Designing a minibinder against a bacterial DUF2288 protein

The site on this bacterial DUF2288 domain-containing protein mixes nonpolar side chains with charged groups and exposed backbone. A binder must cover the greasy surface while compensating any polar group that it strips of water. All structures and outcomes here are computational predictions, and none has been measured experimentally.

Target sequence: MHTKPENDTELRAKVNSETARLPWSELEKHFAQGNVVFVADELDLVDVAVRISHDDKASIVQWMADGKVMKVSDQQALHWQAADASLWAVVVSPFILVQQEKRVTH

The starting binder, 89 residues long: PTVAERLERTEDVVLDIAEAALEEPEPVAEQIFSFLEQRVAFQREEVREARDISDAERERLLRRIDALERTLRQKIEEDRRRQAALAAQ

Predicted structure:
């Protein structure tokens, strides 16, 4: 049994180490189950994961009301499928939180 | 934490967030309720699969989850009525 982190610093480090870059094709079955959650570009994915893990109700409600955290829509899923997108992903069961890679255009 | 402690947290989180959802526009409320439904479903499976509780305790916790799910469904129906009333204005 893995020891659960005892404070925010340890939990953040654990979440950061568990964050992975995945192609959308690896996420599709989880999306079909309703478990993939989008995180807006302006949020820190690790911070969001930590606050959801701690059931920070005020942050969750505010983010969802602002459209910054929401279940991935069918339209977004089709876009990522067509683009063969890669996303940053981290698990906060039962959800997988995903965030777009920021592309640098020259 | 034990499975019973996790259920208690889930109950608190679900009920508080469900009340907040009733103040949101339809697309946001629907997203919030869908998120909450997945939280309840996950907790049910955690109780079903728990190995550190008796069959009697499992049954009791499952009845609590049934009650939570009924309450969540009532909030969803309340939201549906609220949205229909707003659309009629």
């Amino acid at each position: 049994m893995h020891t659960k982190p005892e404070n925010d610093t340890e939990l953040r480090a654990k979440v950061n180490s568990e964050t992975a870059r995945l192609p959308w094709s690896e996420l599709e079955k989880h999306f079909a189950q309703g478990n993939v959650v989008f995180v807006a570009d302006e949020l820190d994915l690790v911070d969001v994961a930590v606050r959801i893990s701690h059931d920070d109700k005020a942050s969750i409600v505010q983010w969802m009301a602002d459209g910054k955290v929401m279940k991935v829509s069918d339209q977004q899923a089709l876009h990522w499928q067509a683009a063969d997108a890669s996303l940053w992903a981290v698990v906060v069961s039962p959800f997988i939180l995903v965030q777009q890679e920021k592309r640098v255009t020259h | 934490p034990t499975v019973a402690e996790r259920l208690e947290r889930t109950e608190d989180v679900v009920l508080d967030i469900a009340e907040a959802a009733l103040e949101e526009p339809e697309p946001v409320a629907e997203q919030i309720f869908s998120f909450l439904e997945q939280r309840v479903a996950f907790q049910r499976e955690e109780v079903r699969e728990a190995r550190d509780i008796s069959d009697a305790e499992r049954e009791r916790l499952l009845r609590r989850i049934d009650a939570l799910e009924r309450t969540l469904r009532q909030k969803i129906e309340e939201d549906r009525r609220r949205q229909a009333a707003l659309a009629a204005q």

Two binder helices face the site. On helix 1, R9 hydrogen-bonds to the backbone of target S53 and forms a salt bridge with target D55, D16 pairs with target K57, and V13, I17 and A20 add nonpolar contacts. On helix 2, Q31 and Q38 bond to the target backbone, R39 also pairs with target D55, and V28, I32, F35 and F42 supply packing. Each variant is made from and compared with the parent, the best design so far.

1. Q31A, S34Q and R39S together are expected to reduce affinity sharply. In the parent, Q31 and S34 both hydrogen-bond to target K71, while R39 pairs with target D55 and lies against target F95. The variant cannot be placed reliably, so its contacts are unknown. Alanine has no side-chain hydrogen bond to offer and serine has no charge, which suggests that polar anchors are lost.

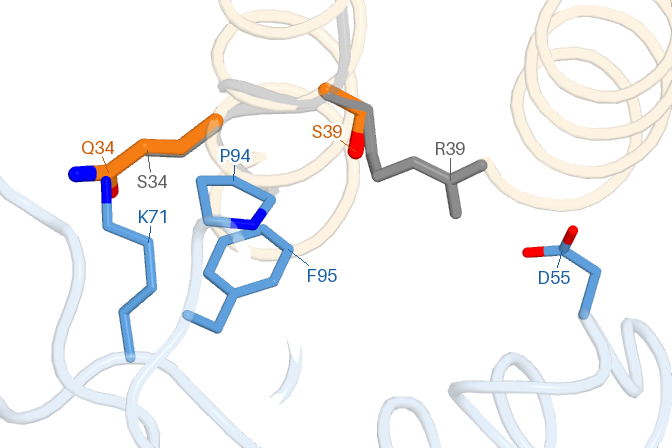
R39S and S34Q laid onto the parent's pose near target D55, K71 and F95, with old side chains gray, new ones orange and target residues blue. The close-ups each come from a single predicted structure, whose polar contacts are dashed; the discussion ignores those that don't recur across predictions.

2. D16W with Q31M is expected to reduce affinity. W16 rests on target K57 and A58 but gives up the salt bridge. M31 still meets target M70, without the hydrogen bond to the backbone of target K71. Both mutations trade a polar interaction for packing alone, apparently a poor exchange in at least one case.

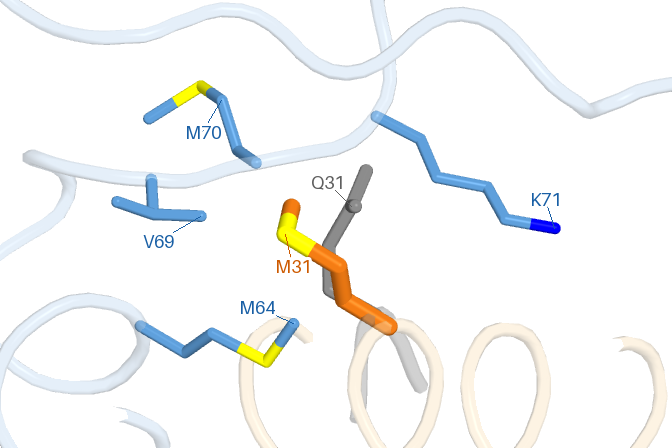
Q31M beside target M64, V69, M70 and K71.

3. A large reduction in affinity is expected from Q31A with F42R. The parent's Q31 holds target M70 and K71, and its F42 lies on the target loop at S93 and P94. No dependable binding mode emerges for the variant. Proline makes a good partner for an aromatic face, so losing the ring may add to the cost of losing the amide.

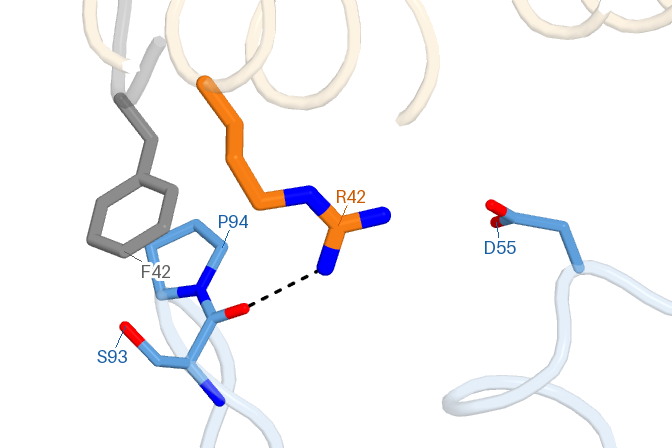
F42R near target D55, S93 and P94.

4. Combining F35Y, R39H and F42G is expected to reduce affinity greatly. Y35 keeps the contacts with target M64 and F95. H39 still touches target F95 but makes no salt bridge with target D55, and G42 only grazes target P94. Binder Q31 also loses its packing against target M70. The missing charge and ring are plausible causes, though the new hydroxyl could contribute.

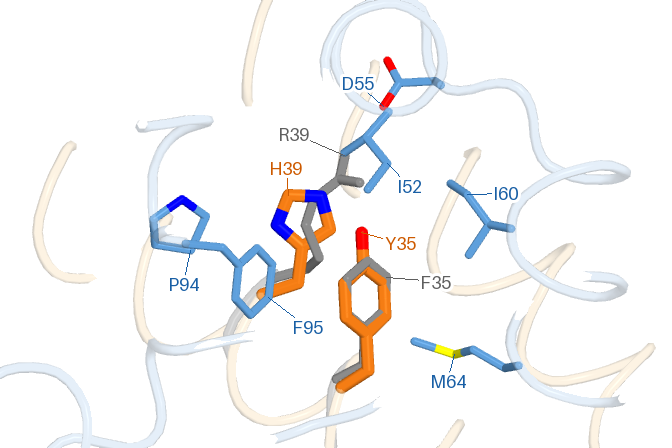
F35Y and R39H among target D55, I60, M64 and F95.

5. With R9K and F35V, affinity is expected to fall steeply. K9 keeps the salt bridge with target D55 but loses the bond to the backbone of target S53. V35 still reaches target M64 and F95 and adds target K71, while binder Q31 slips off target M70. Valine probably fills less space than the ring did, and lysine offers fewer hydrogen-bond donors than arginine.

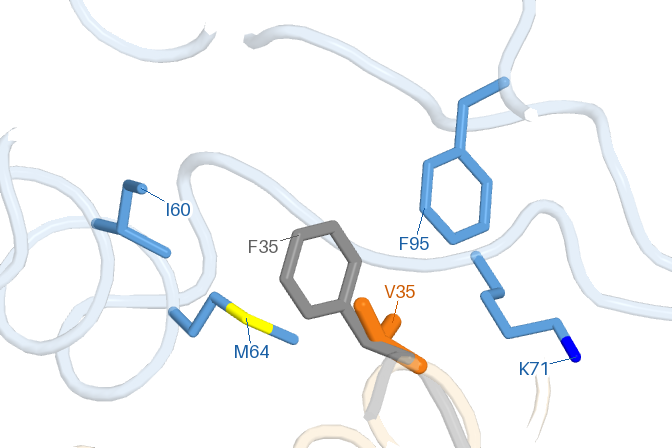
F35V with target I60, M64, K71 and F95.

6. Q31D, I32L and F42L are expected to reduce affinity substantially. The shorter D31 hardly reaches the target and loses the backbone hydrogen bond. L32 meets target M64 as isoleucine did, while L42 keeps target P94 but not S93. Binder R39 also comes away from target F95, so the grip seems to loosen along much of helix 2.

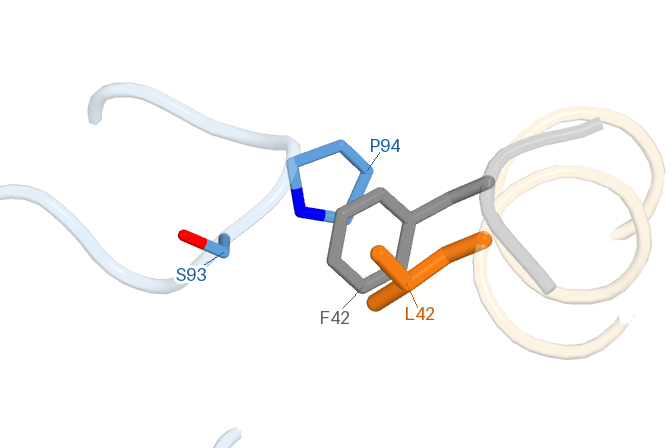
F42L beside target S93 and P94.

7. For E24F, Q31F and I32W, the expected reduction in affinity is large. In the parent, E24 brushes target A65, Q31 bonds to the backbone of target K71, and I32 sits on target M64. The variant has no trustworthy placement. Three new aromatic side chains may crowd this end of the interface, and phenylalanine cannot replace the amide's hydrogen bond.

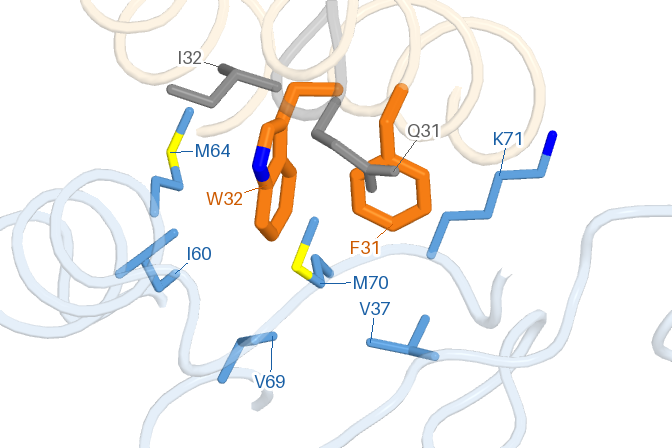
Q31F and I32W near target V37, M64, M70 and K71.

8. V13L, F35W and E45R together are expected to enhance affinity. L13 keeps the contact with target D55 and extends to target K57. W35 adds target I60 to the earlier partners, M64 and F95. Binder position 45 has no persistent contact before or after. Fuller coverage of nonpolar surface is a reasonable explanation, although no single mutation can take the credit. This variant becomes the parent.

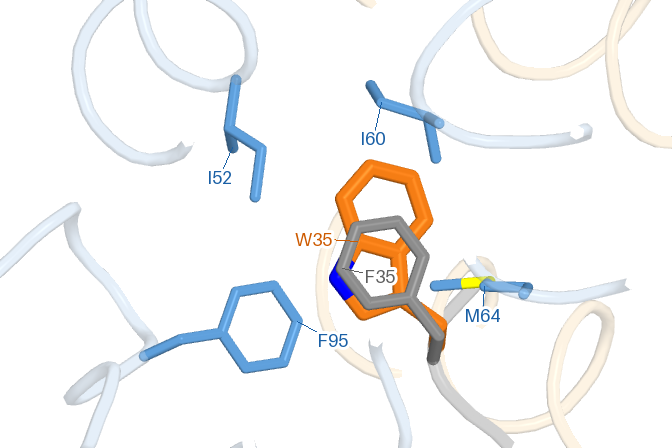
F35W among target I52, I60, M64 and F95.

9. W35F with F42R is expected to reduce affinity markedly. F35 touches target I60, M64 and F95, just as tryptophan did. R42 stays on target S93 and P94 and even adds a hydrogen bond to the backbone of the former. The contacts alone do not explain the loss, though a smaller ring or the cost of desolvating arginine might.

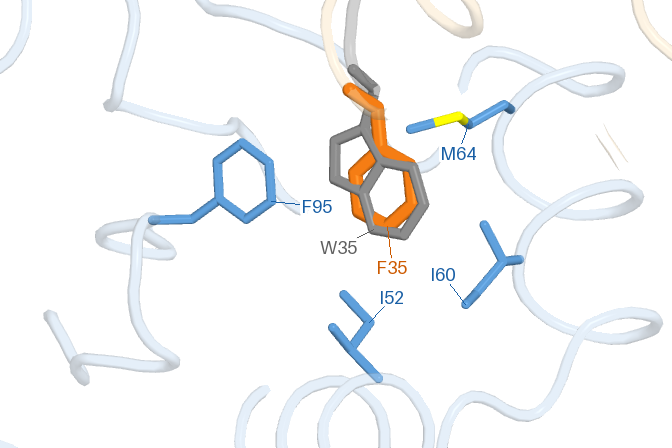
W35F among target I52, I60, M64 and F95.

10. R9K and F42V give a variant with much lower expected affinity. The parent's R9 engages target S53 and D55, and its F42 covers target S93 and P94. The new arrangement is too uncertain to read. Charge is conserved at one position and nonpolar character at the other, which suggests that side-chain shape matters too.

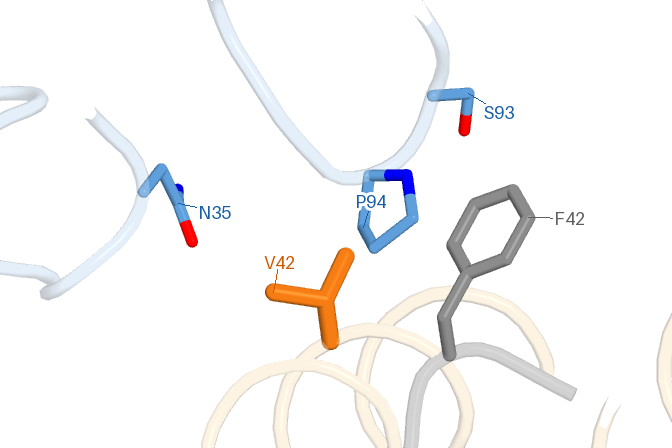
F42V near target N35, S93 and P94.

11. Enhanced affinity is expected from E24M with R60E. In the binder's loop, E24 only skims target V61 and A65, whereas M24 settles against A65. Position 60, on binder helix 3, makes no lasting target contact in either form. Methionine may suit this nonpolar edge better than a carboxylate does, but an indirect effect of the charge reversal is also possible. Both mutations are carried forward.

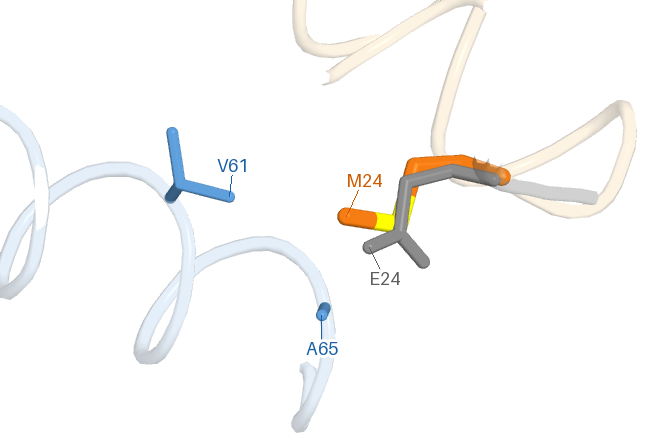
E24M beside target V61 and A65.

12. I17G, M24V and F42D are expected to reduce affinity severely. In the parent, I17 lies against target K57, I60 and V61, M24 against target A65, and F42 against the target loop. Modelling finds no convincing complex for the variant. Glycine removes packing and tends to destabilize helices, and aspartate puts a charge where a ring was, so several causes are plausible.

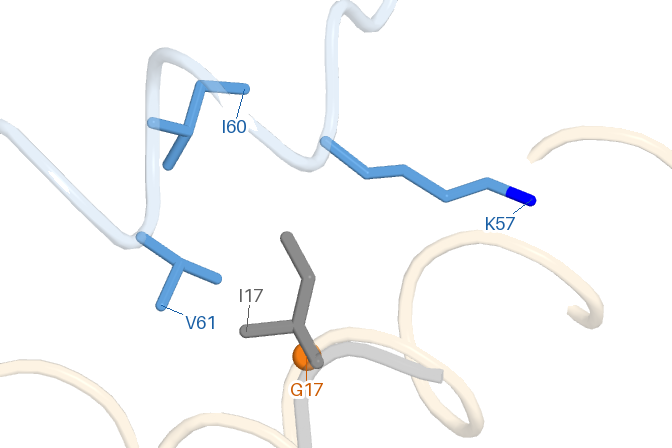
I17G laid onto the parent's pose near target K57, I60 and V61.

13. With V28M, F42I and R45T, a steep drop in affinity is expected. The parent's V28 contacts target A65, F42 covers target S93 and P94, and R45 just grazes that proline. The variant's own contacts cannot be assigned. Branched isoleucine may be a poor substitute for a flat ring, and the longer methionine may fit badly.

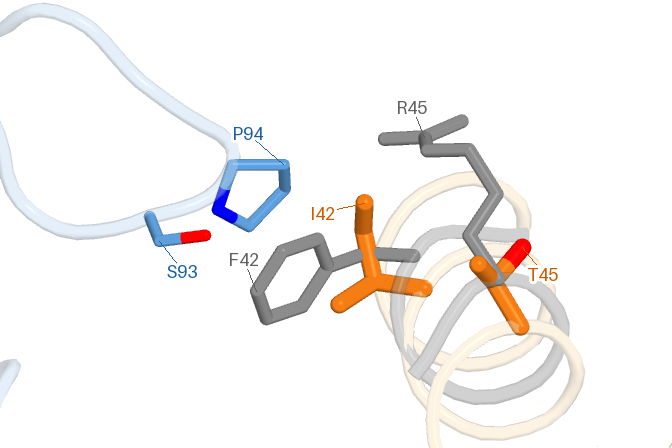
F42I and R45T beside target S93 and P94.

14. Q31A, Q38G and F42R are expected to reduce affinity greatly. The two binder glutamines had bonded to the backbone of target K71 and Q33, respectively, and F42 had rested on the target loop. No reliable placement remains, perhaps because three anchors along helix 2 change at once.

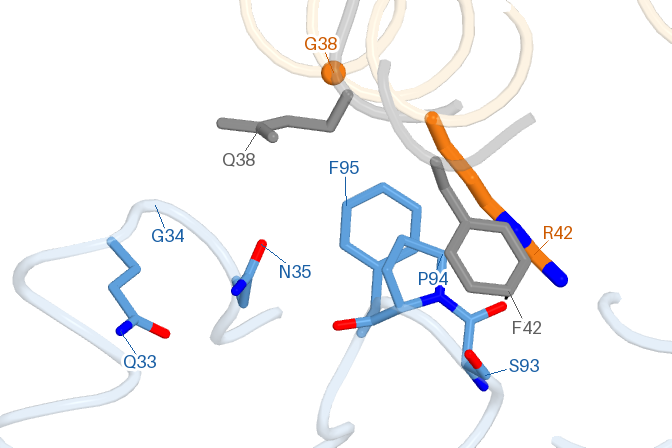
F42R and Q38G near target Q33, S93, P94 and F95.

15. A large loss of affinity is expected for I17S with Q31M. The parent's I17 covers target K57, I60 and V61, while Q31 both packs and hydrogen-bonds at the target strand carrying M70 and K71. The variant's position is uncertain. Serine is probably too small and polar for the first job, and methionine can do only the packing half of the second.

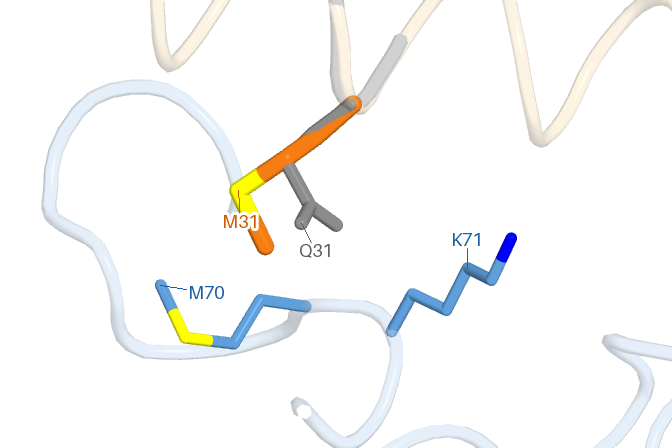
Q31M laid onto the parent's pose beside target M70 and K71.

16. D16S and R39V are expected to reduce affinity sharply. In the parent, D16 pairs with target K57 and R39 with target D55. Neither replacement can form a salt bridge, and the variant finds no well-defined placement. Matching these neighboring, opposite charges may help to orient the two binder helices.

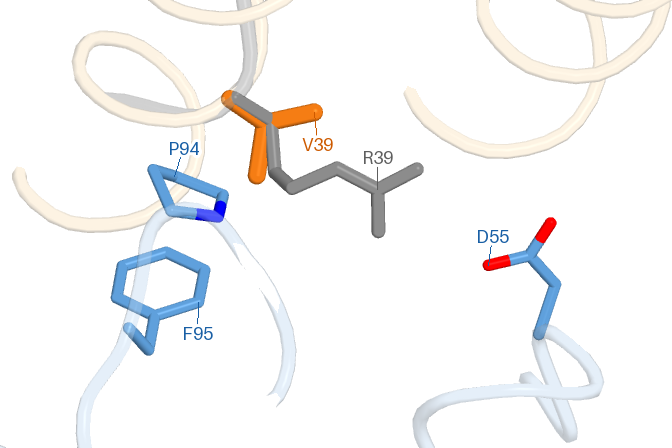
R39V laid onto the parent's pose near target D55, P94 and F95.

17. I17L with R39K is expected to enhance affinity. L17 keeps target K57 and V61 but releases I60, and K39 preserves both the salt bridge with target D55 and the packing on target F95. Elsewhere, binder W35 gains target V37 and I52, binder V28 gains target M64, and binder M24 leaves target A65. The pair may let the helices settle so that the tryptophan sits deeper. Both mutations are kept.

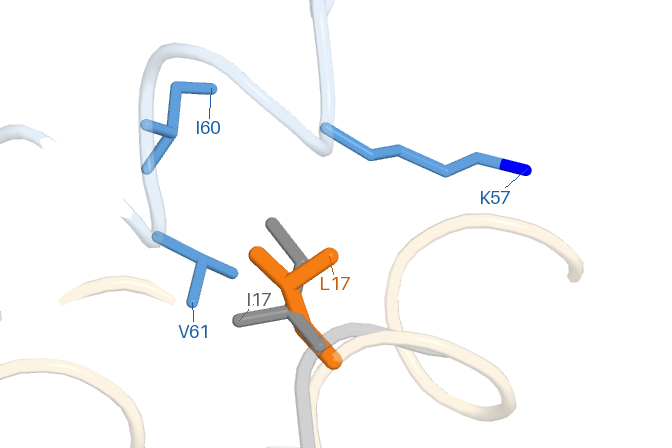
I17L with target K57, I60 and V61.

18. For K39I with F42Y, affinity is expected to be far lower. The parent's K39 engages target D55 and F95, and F42 meets target S93 and P94. The variant yields no credible bound arrangement. Isoleucine cannot make the salt bridge, which may be explanation enough, so the effect of the tyrosine hydroxyl remains unresolved.

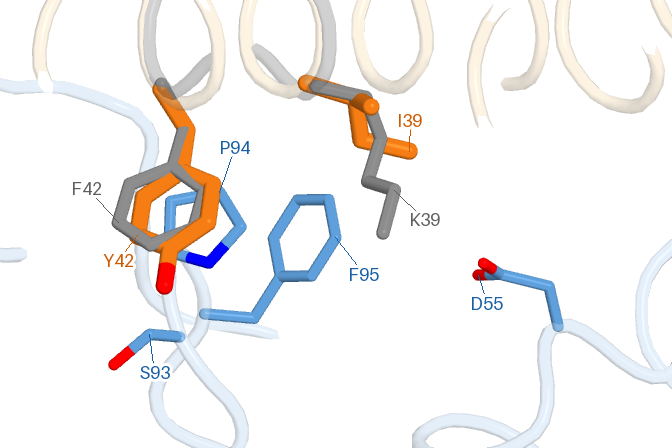
K39I and F42Y laid onto the parent's pose near target D55, S93, P94 and F95.

The best design overall is variant 17, with far higher predicted affinity than the start and a confidently modelled interface. It carries V13L, I17L, E24M, F35W, R39K, E45R and R60E.

Final sequence: PTVAERLERTEDLVLDLAEAALEMPEPVAEQIFSWLEQKVAFQRREVREARDISDAEREELLRRIDALERTLRQKIEEDRRRQAALAAQ

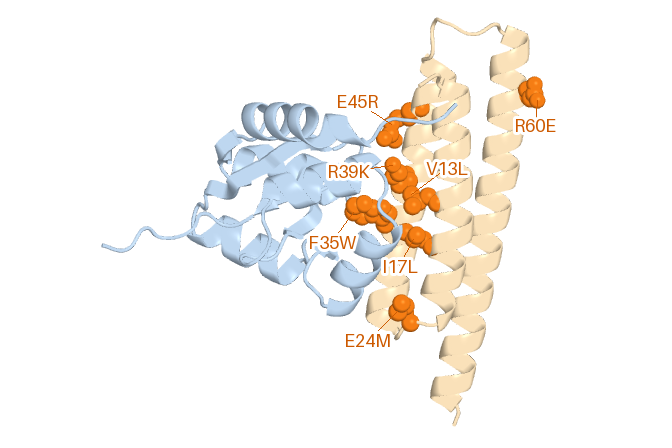
The final complex, with the target pale blue, the binder pale orange and side chains that differ from the start shown as orange spheres.

The predictions favor a nonpolar core flanked by matched polar groups, although mutations always came in combination, so each position's preference is an inference. At the center they favor tryptophan at binder position 35, spanning target V37, I52, I60, M64 and F95. Aliphatic side chains support it: leucine at 13, leucine or isoleucine at 17, valine at 28 and isoleucine at 32. Phenylalanine at 42 covers target S93 and P94, and every variant that replaces it has much lower predicted affinity.

Around this core, the predictions favor binder R9 and a lysine or arginine at 39 facing target D55, and binder D16, joined in the final design by D12, facing target K57. Glutamines at 31 and 38 supply hydrogen bonds to the target backbone. The predictions argue against trading these polar links for nonpolar bulk, removing the positive charge at 39, or shrinking the side chains at 17, 35 and 42.